Interviewer: The target is a GNAT family acetyltransferase from Lactobacillaceae: MTEMNGTKIKLAVMPLSLAEEEYQIFKNPNLFVYTKHDYFKSVEEARDFIKKHNRLGNFWGIFLKDGQLIGNCQLSIHKITGELSYTIAEEYWGQGFASESVQMLIRLGFRNYSLSQIIGSCVADNIASAKVMLKNGMVFSKKEEKAFEKNGRFYDLLDFVKDSKK

The starting design is an 81-residue minibinder: SPKGRGKDVELVLYLKIVSNDGKETKTVPARVALRKGANDEEVVRRFLEGMAEVHKKYPNWRPKAESPAEVLQYLRDYAAQ

Backbone model:
Amino acid sequence: MTEMNGTKIKLAVMPLSLAEEEYQIFKNPNLFVYTKHDYFKSVEEARDFIKKHNRLGNFWGIFLKDGQLIGNCQLSIHKITGELSYTIAEEYWGQGFASESVQMLIRLGFRNYSLSQIIGSCVADNIASAKVMLKNGMVFSKKEEKAFEKNGRFYDLLDFVKDSKK
Amino acid sequence: SPKGRGKDVELVLYLKIVSNDGKETKTVPARVALRKGANDEEVVRRFLEGMAEVHKKYPNWRPKAESPAEVLQYLRDYAAQ
């Protein structure tokens, strides 16, 4: 499967030829306030990131219907469990694109991979991410105290889960 | 807000929880401090704090799917007053 079509967006395997576009999105440090990863400092870092994650699989560029790249997402599969991740370019926040990306990954995991469970996590202060997961019918599971460190500060993680209806 | 309407009030809302094996259900109090006039970010933050406290008390139980959404909606309605 090389693409999935949603209402507002399309998820598709990202070609290396989009490394410049990926860099332009992810050179913005505001996307990384709540993550261990740092922003990209060069097109080469973006190219290497695309190459690595395409090899890992279930890594998707997020595109508007006109073909504009606006972010990326991934469903990391471990046995019968899938773990979500996504990032949307700052200028496209608040428009439902993250929520639709998560919805499509949940469907992929349950329909195509027969997963029993899909999980997601966010830093406790990242309420926008928590809202995306709650909107998709994921349920708060637990809080992991001091589970994430960035720049010498420890952050709590909130874990969310959606079980298969099987 | 420091005024009486804008002070946090401890709300006691009832949450349905189910055992991890799915065989048992309980209704338990979820305690959420919230003020009228709180924005949605604050409402969701306080909701999640309440859910975390319930899970600490009942670590082998999970919220029943529809019950957390009902609690969150009540908190949003309360804050909008």
């Amino acid at each position: 499967m090389t693409e999935m079509n949603g209402t507002k967006i399309k998820l598709a395997v990202m070609p290396l030829s989009l490394a410049e576009e990926e860099y332009q999105i992810f050179k913005n440090p505001n996307l990384f306030v709540y993550t261990k990863h740092d922003y990209f400092k060069s097109v080469e870092e973006a190219r290497d990131f695309i190459k690595k994650h395409n090899r890992l699989g279930n890594f998707w560029g997020i595109f508007l219907k006109d073909g504009q790249l606006i972010g990326n997402c991934q469903l990391s599969i471990h046995k019968i469990t899938g773990e979500l991740s996504y990032t949307i370019a700052e200028e496209y926040w608040g428009q439902g694109f993250a929520s639709e990306s998560v919805q499509m990954l949940i469907r992929l995991g349950f329909r195509n991979y027969s997963l029993s469970q899909i999980i997601g996590s966010c830093v406790a202060d990242n309420i926008a991410s928590a809202k995306v997961m709650l909107k998709n019918g994921m349920v708060f599971s637990k809080k992991e105290e001091k589970a994430f460190e960035k720049n010498g500060r420890f952050y709590d993680l909130l874990d969310f889960v959606k079980d298969s209806k099987k | 807000s420091p005024k009486g309407r804008g002070k946090d009030v401890e709300l006691v809302l009832y949450l349905k929880i189910v055992s991890n094996d799915g065989k048992e259900t309980k209704t338990v109090p979820a305690r959420v401090a919230l003020r009228k006039g709180a924005n949605d970010e604050e409402v969701v933050r306080r909701f999640l704090e309440g859910m975390a406290e319930v899970h600490k008390k009942y670590p082998n139980w999970r919220p029943k799917a529809e019950s957390p959404a009902e609690v969150l909606q009540y908190l949003r309605d309360y804050a909008a007053q």

How does it sit?

Designer: Its first helix lies across a helix and several strands of the target. Binder residues Glu41, Val44 and Arg45 gather around target Ile127, Phe47 meets Leu134, and Leu48 and Met51 touch Phe140. Salt bridges join binder Asp40 to target Lys131 and binder Lys56 to target Glu145. Throughout, residues numbered above 100 are the target's and the rest are the binder's. All structures and outcomes here are computed, not measured.

Interviewer: Each round is compared with the best design so far, the reference. First come R45E and L48F. Arg45 rests on Ile127, and Leu48 on Phe140, Leu158 and Phe160. Does this variant lose affinity?

Designer: Yes, predicted affinity falls sharply, and no reliable binding pose emerges. Phenylalanine may crowd the hydrophobic patch, but the charge reversal at 45 could also contribute.

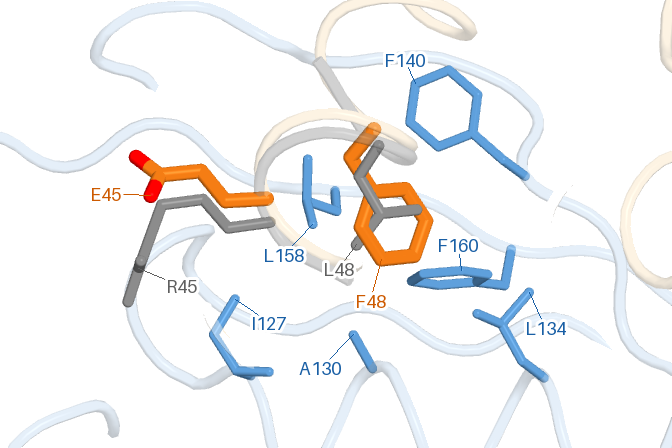
L48F and R45E, with old side chains gray, new ones orange, and target residues including Ile127, Phe140 and Phe160 blue. Here and below, any dashes link polar atoms that lie close in one sampled model; the description keeps to bonds found in a majority of the models.

Interviewer: Next are V44I and R62K. Val44 touches Ile127 and Lys131, while Arg62, on the third strand, has no steady partner. Can the pair be regarded as beneficial?

Designer: No, it is predicted to be detrimental. Ile44 keeps the same neighbours, Lys62 forms a salt bridge with Asp163, and His55 gains a hydrogen bond to the Ser141 backbone. Those contacts don't explain the decline.

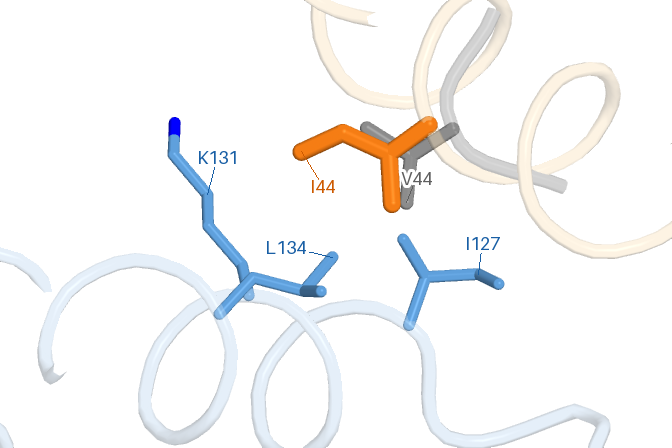
V44I beside target Ile127, Lys131 and Leu134.

Interviewer: L48V shortens the leucine lying against Phe140, Leu158 and Phe160. Upgrade or downgrade?

Designer: A large predicted downgrade, with no dependable placement on the target. Valine probably cannot reach as far into the patch, and its branching near the backbone suits helices less well.

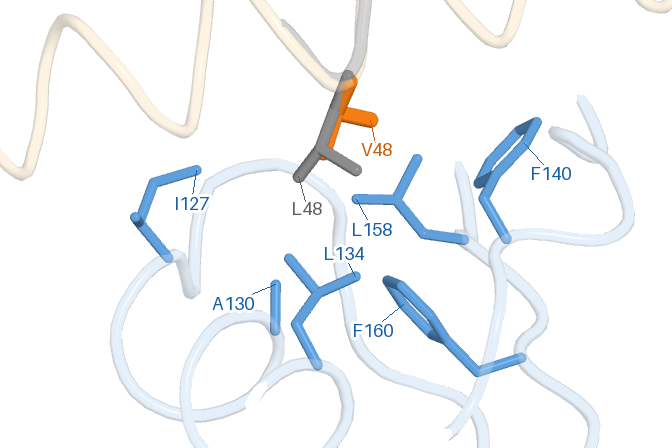
L48V facing target Phe140, Leu158 and Phe160.

Interviewer: L48Y changes that same leucine, and comes with R76E at a second-helix position lacking steady target contact. Should I worry about binding?

Designer: Yes, it is predicted to worsen greatly, and the pose becomes uncertain. Tyrosine's bulk and hydroxyl plausibly fit the nonpolar patch badly, though its effect isn't separated from that of R76E.

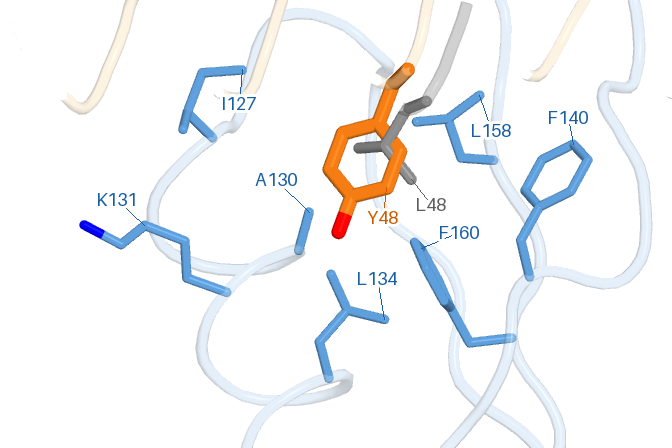
L48Y among target Leu134, Phe140, Leu158 and Phe160.

Interviewer: With V44W replacing the valine against Ile127 and Lys131, would the binder hold on more firmly?

Designer: No, far less firmly in the prediction, which finds no convincing complex. Tryptophan's double ring is probably too large for the space between the two helices.

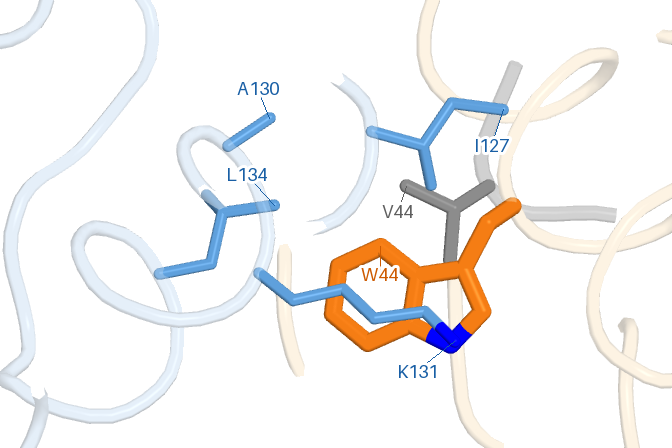
V44W near target Ile127, Ala130, Lys131 and Leu134.

Interviewer: Now R62K comes alone, replacing the arginine that has no steady contact. Is affinity lost?

Designer: No, predicted affinity is preserved. Lysine keeps the positive charge and only grazes Asp163. This suggests that V44I was the liability in the earlier pair. The reference keeps arginine.

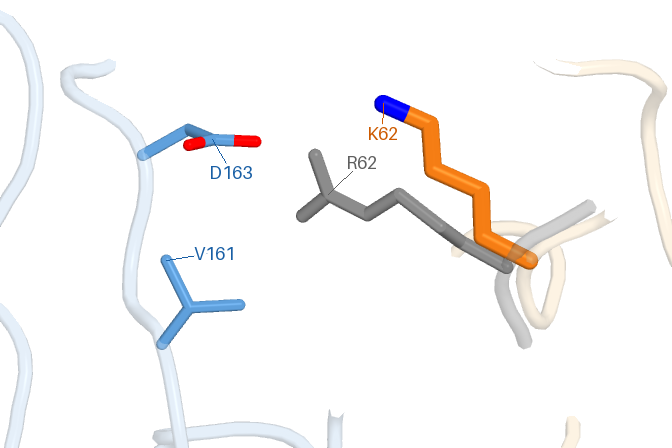
R62K with target Val161 and Asp163.

Interviewer: L48M puts methionine where leucine meets Phe140, Leu158 and Phe160. Does that benefit engagement?

Designer: No, it is computed to be highly detrimental, leaving no trustworthy pose. Methionine is similarly sized and hydrophobic, but unbranched and more flexible, so leucine's particular shape seems to matter.

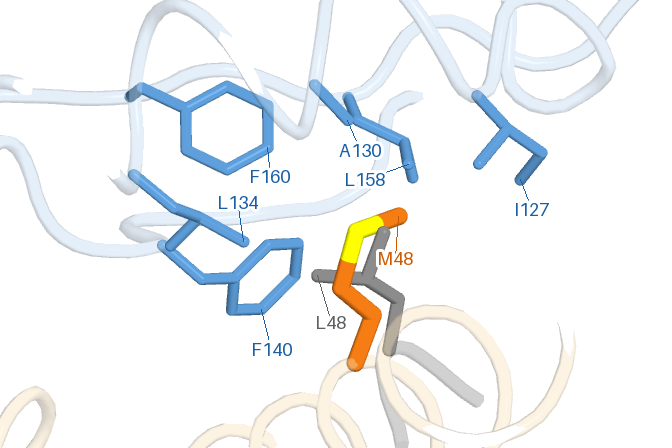
L48M beside target Phe140, Leu158 and Phe160.

Interviewer: V44M lengthens the side chain touching Ile127 and Lys131. Is that an upgrade or a downgrade?

Designer: A steep downgrade in modelled binding, and the binder's position is unresolved. Together with the isoleucine and tryptophan variants, this suggests there is little room beyond valine.

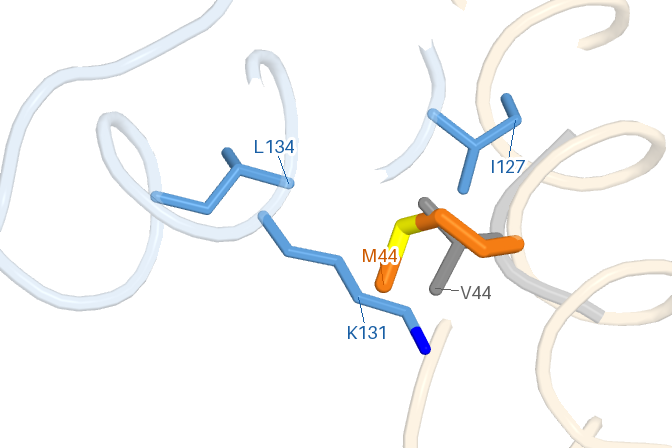
V44M with target Ile127, Lys131 and Leu134.

Interviewer: E41S swaps the glutamate resting on Ile127 for serine. Should I fear for binding?

Designer: No, binding is predicted to improve, and E41S enters the reference. Serine only brushes Ile127 and Lys131, so added packing is an unlikely explanation. Perhaps a shorter side chain sits more comfortably at this edge.

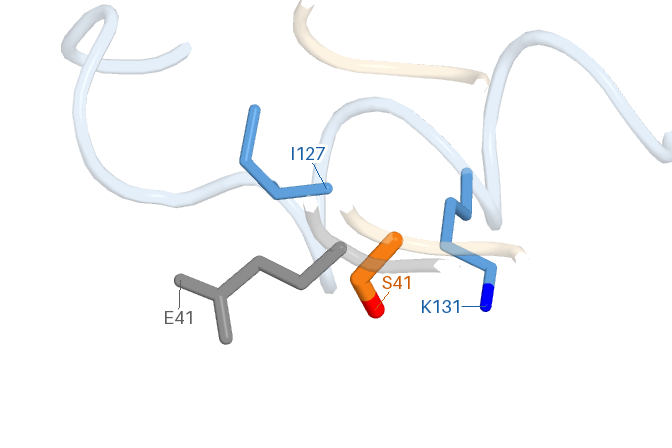
E41S near target Ile127 and Lys131.

Interviewer: Asp40 makes a salt bridge with Lys131. Would D40N give a firmer hold?

Designer: No, the predicted hold is much weaker, with no credible pose. Asparagine has nearly aspartate's shape without its charge, which points to the attraction to Lys131 being important.

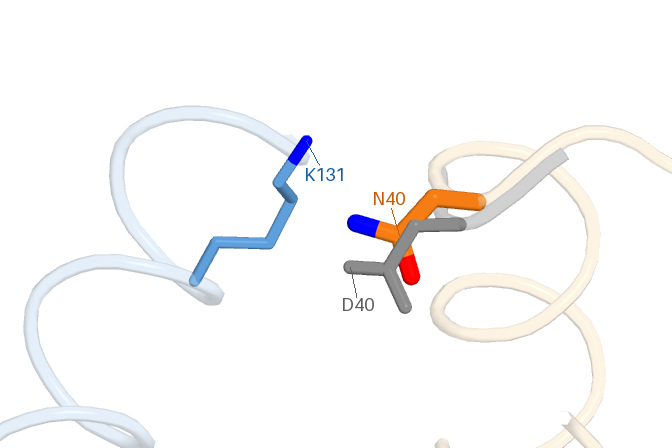
D40N beside target Lys131.

Interviewer: P68Q changes a second-helix proline that just skims Val139. Does the variant lose affinity?

Designer: No, it gains predicted affinity and becomes the reference. Gln68 lies against Val139 and hydrogen-bonds to the Phe140 backbone. Its amide probably helps by pairing with an exposed backbone group on the target strand, which proline's ring cannot do.

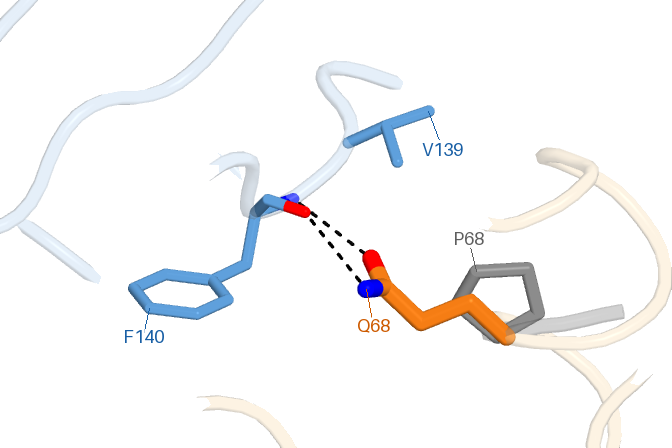
P68Q with target Val139 and Phe140.

Interviewer: Ala65, in the same helix, also makes only glancing contact with Val139. Can A65E be counted as beneficial?

Designer: Yes, it is predicted to be beneficial and is carried forward. Glu65 contacts Gly137 and Val139 and forms a salt bridge with Lys162. Its length and charge apparently engage a partner beyond alanine's reach.

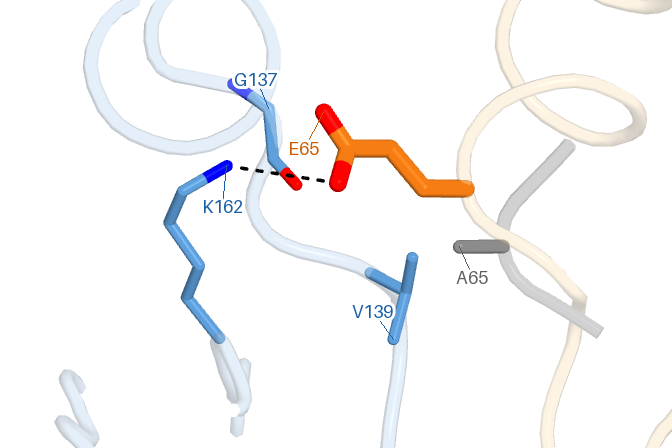
A65E with target Gly137, Val139 and Lys162.

Interviewer: N39T alters a loop asparagine with no lasting target contact. Upgrade or downgrade?

Designer: Neither; the prediction is a sideways move. Threonine finds no steady partner either, which probably explains the indifference. The reference keeps Asn39.

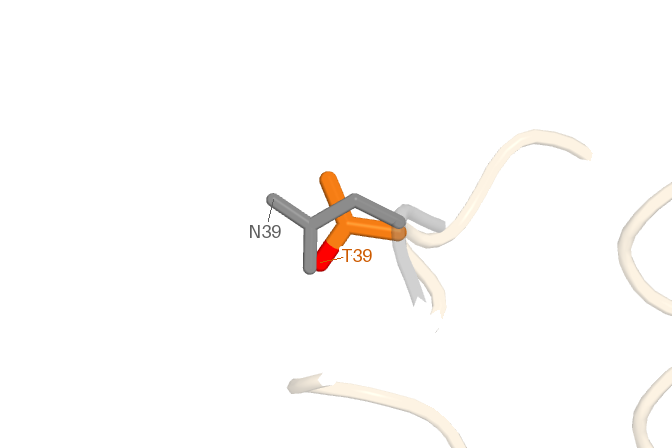
N39T, with no target residue close enough to be drawn.

Interviewer: Now L48K comes with R62K. In the current reference, Leu48 touches Leu158 and Phe160, while Arg62 now rests on Val161 and forms a salt bridge with Asp163. Should I be worried?

Designer: Yes, binding is expected to worsen severely, and no reliable arrangement is found. A charge in the hydrophobic patch is the likely cause. However, R62K was neutral before Arg62 had these contacts, so it may contribute here.

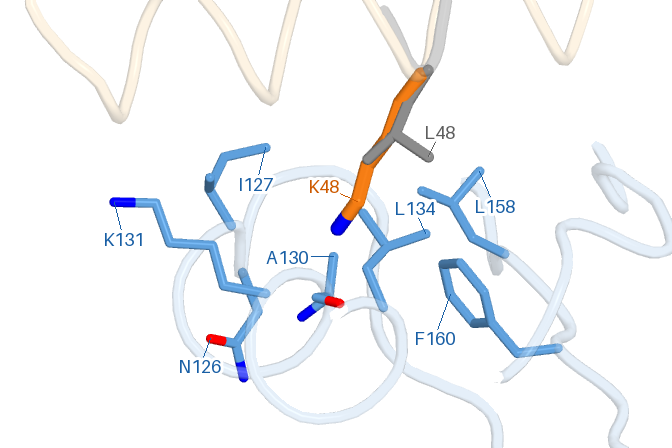
L48K laid onto the earlier design's pose, near target Leu134, Leu158 and Phe160.

Interviewer: Consider Y14D with S41D. Tyr14, on the first strand, has no steady target contact, and Ser41 now hydrogen-bonds to Lys131. Would the binder hold more firmly with these mutations?

Designer: Yes, more firmly by prediction, and both join the reference. Asp41 touches Ile127 and forms a salt bridge with Lys131, while Asp14 remains without a partner. A short acidic side chain at 41 is a plausible explanation, but neither mutation appears alone, so the credit can't be assigned.

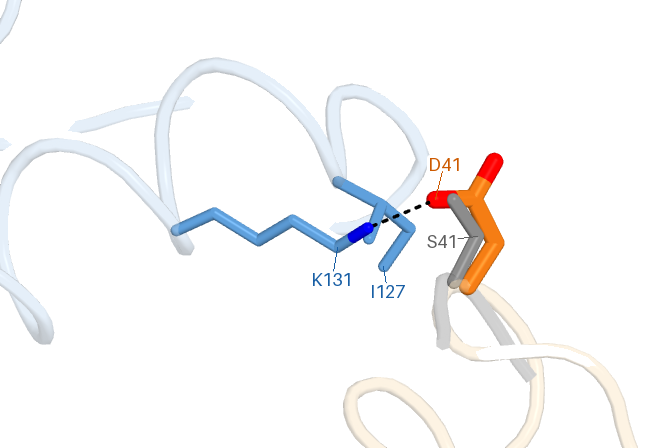
S41D beside target Ile127 and Lys131.

Interviewer: D40E lengthens the aspartate that lies against Lys131 and pairs with its charge. Is affinity lost?

Designer: No, computed affinity is about the same, and Asp40 stays. Glu40 hardly contacts Lys131. Keeping a negative charge nearby may suffice, particularly with Asp41 now available to that lysine.

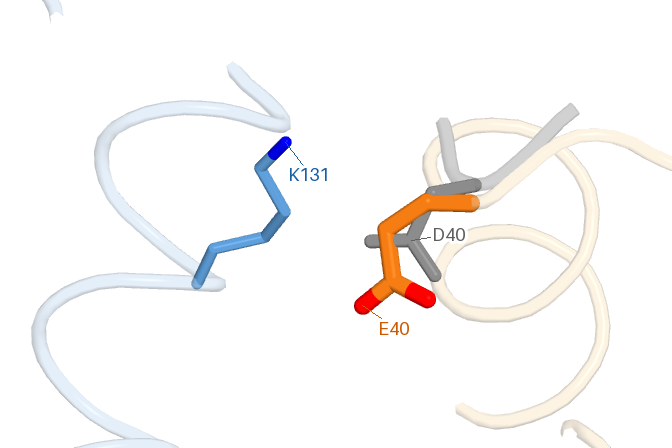
D40E with target Lys131.

Interviewer: Which design ranks best overall?

Designer: The one carrying Y14D, E41D, A65E and P68Q, which is predicted to bind far better than the start, with a confidently modelled interface: SPKGRGKDVELVLDLKIVSNDGKETKTVPARVALRKGANDDEVVRRFLEGMAEVHKKYPNWRPKEESQAEVLQYLRDYAAQ

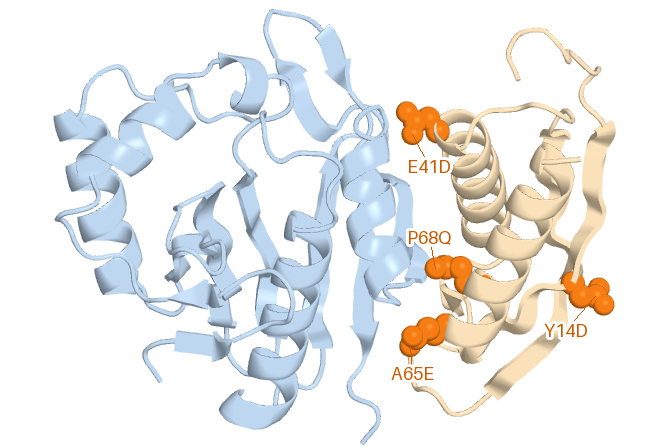
The whole final complex, with the target pale blue, the binder pale orange, and side chains that differ from the start as orange spheres.

Interviewer: What does this target want from a binder?

Designer: The predictions favor a closely fitted hydrophobic centre, with Val44 against target Ile127 and Lys131, and Leu48 against target Leu158 and Phe160. Binder Phe47, Met51, Ala52 and His55 extend that surface, though they were never varied.

Around the centre, they favor polar side chains matched to nearby partners: an acid at 40 and a short polar or acidic residue at 41 near Lys131, glutamate at 65 for Lys162, and glutamine at 68 for the backbone of Met138 and Phe140. Arg62 adds a salt bridge to Asp163.

They argue against neutralizing Asp40, enlarging Val44 or replacing Leu48, where even other hydrophobic side chains bring large losses in predicted binding.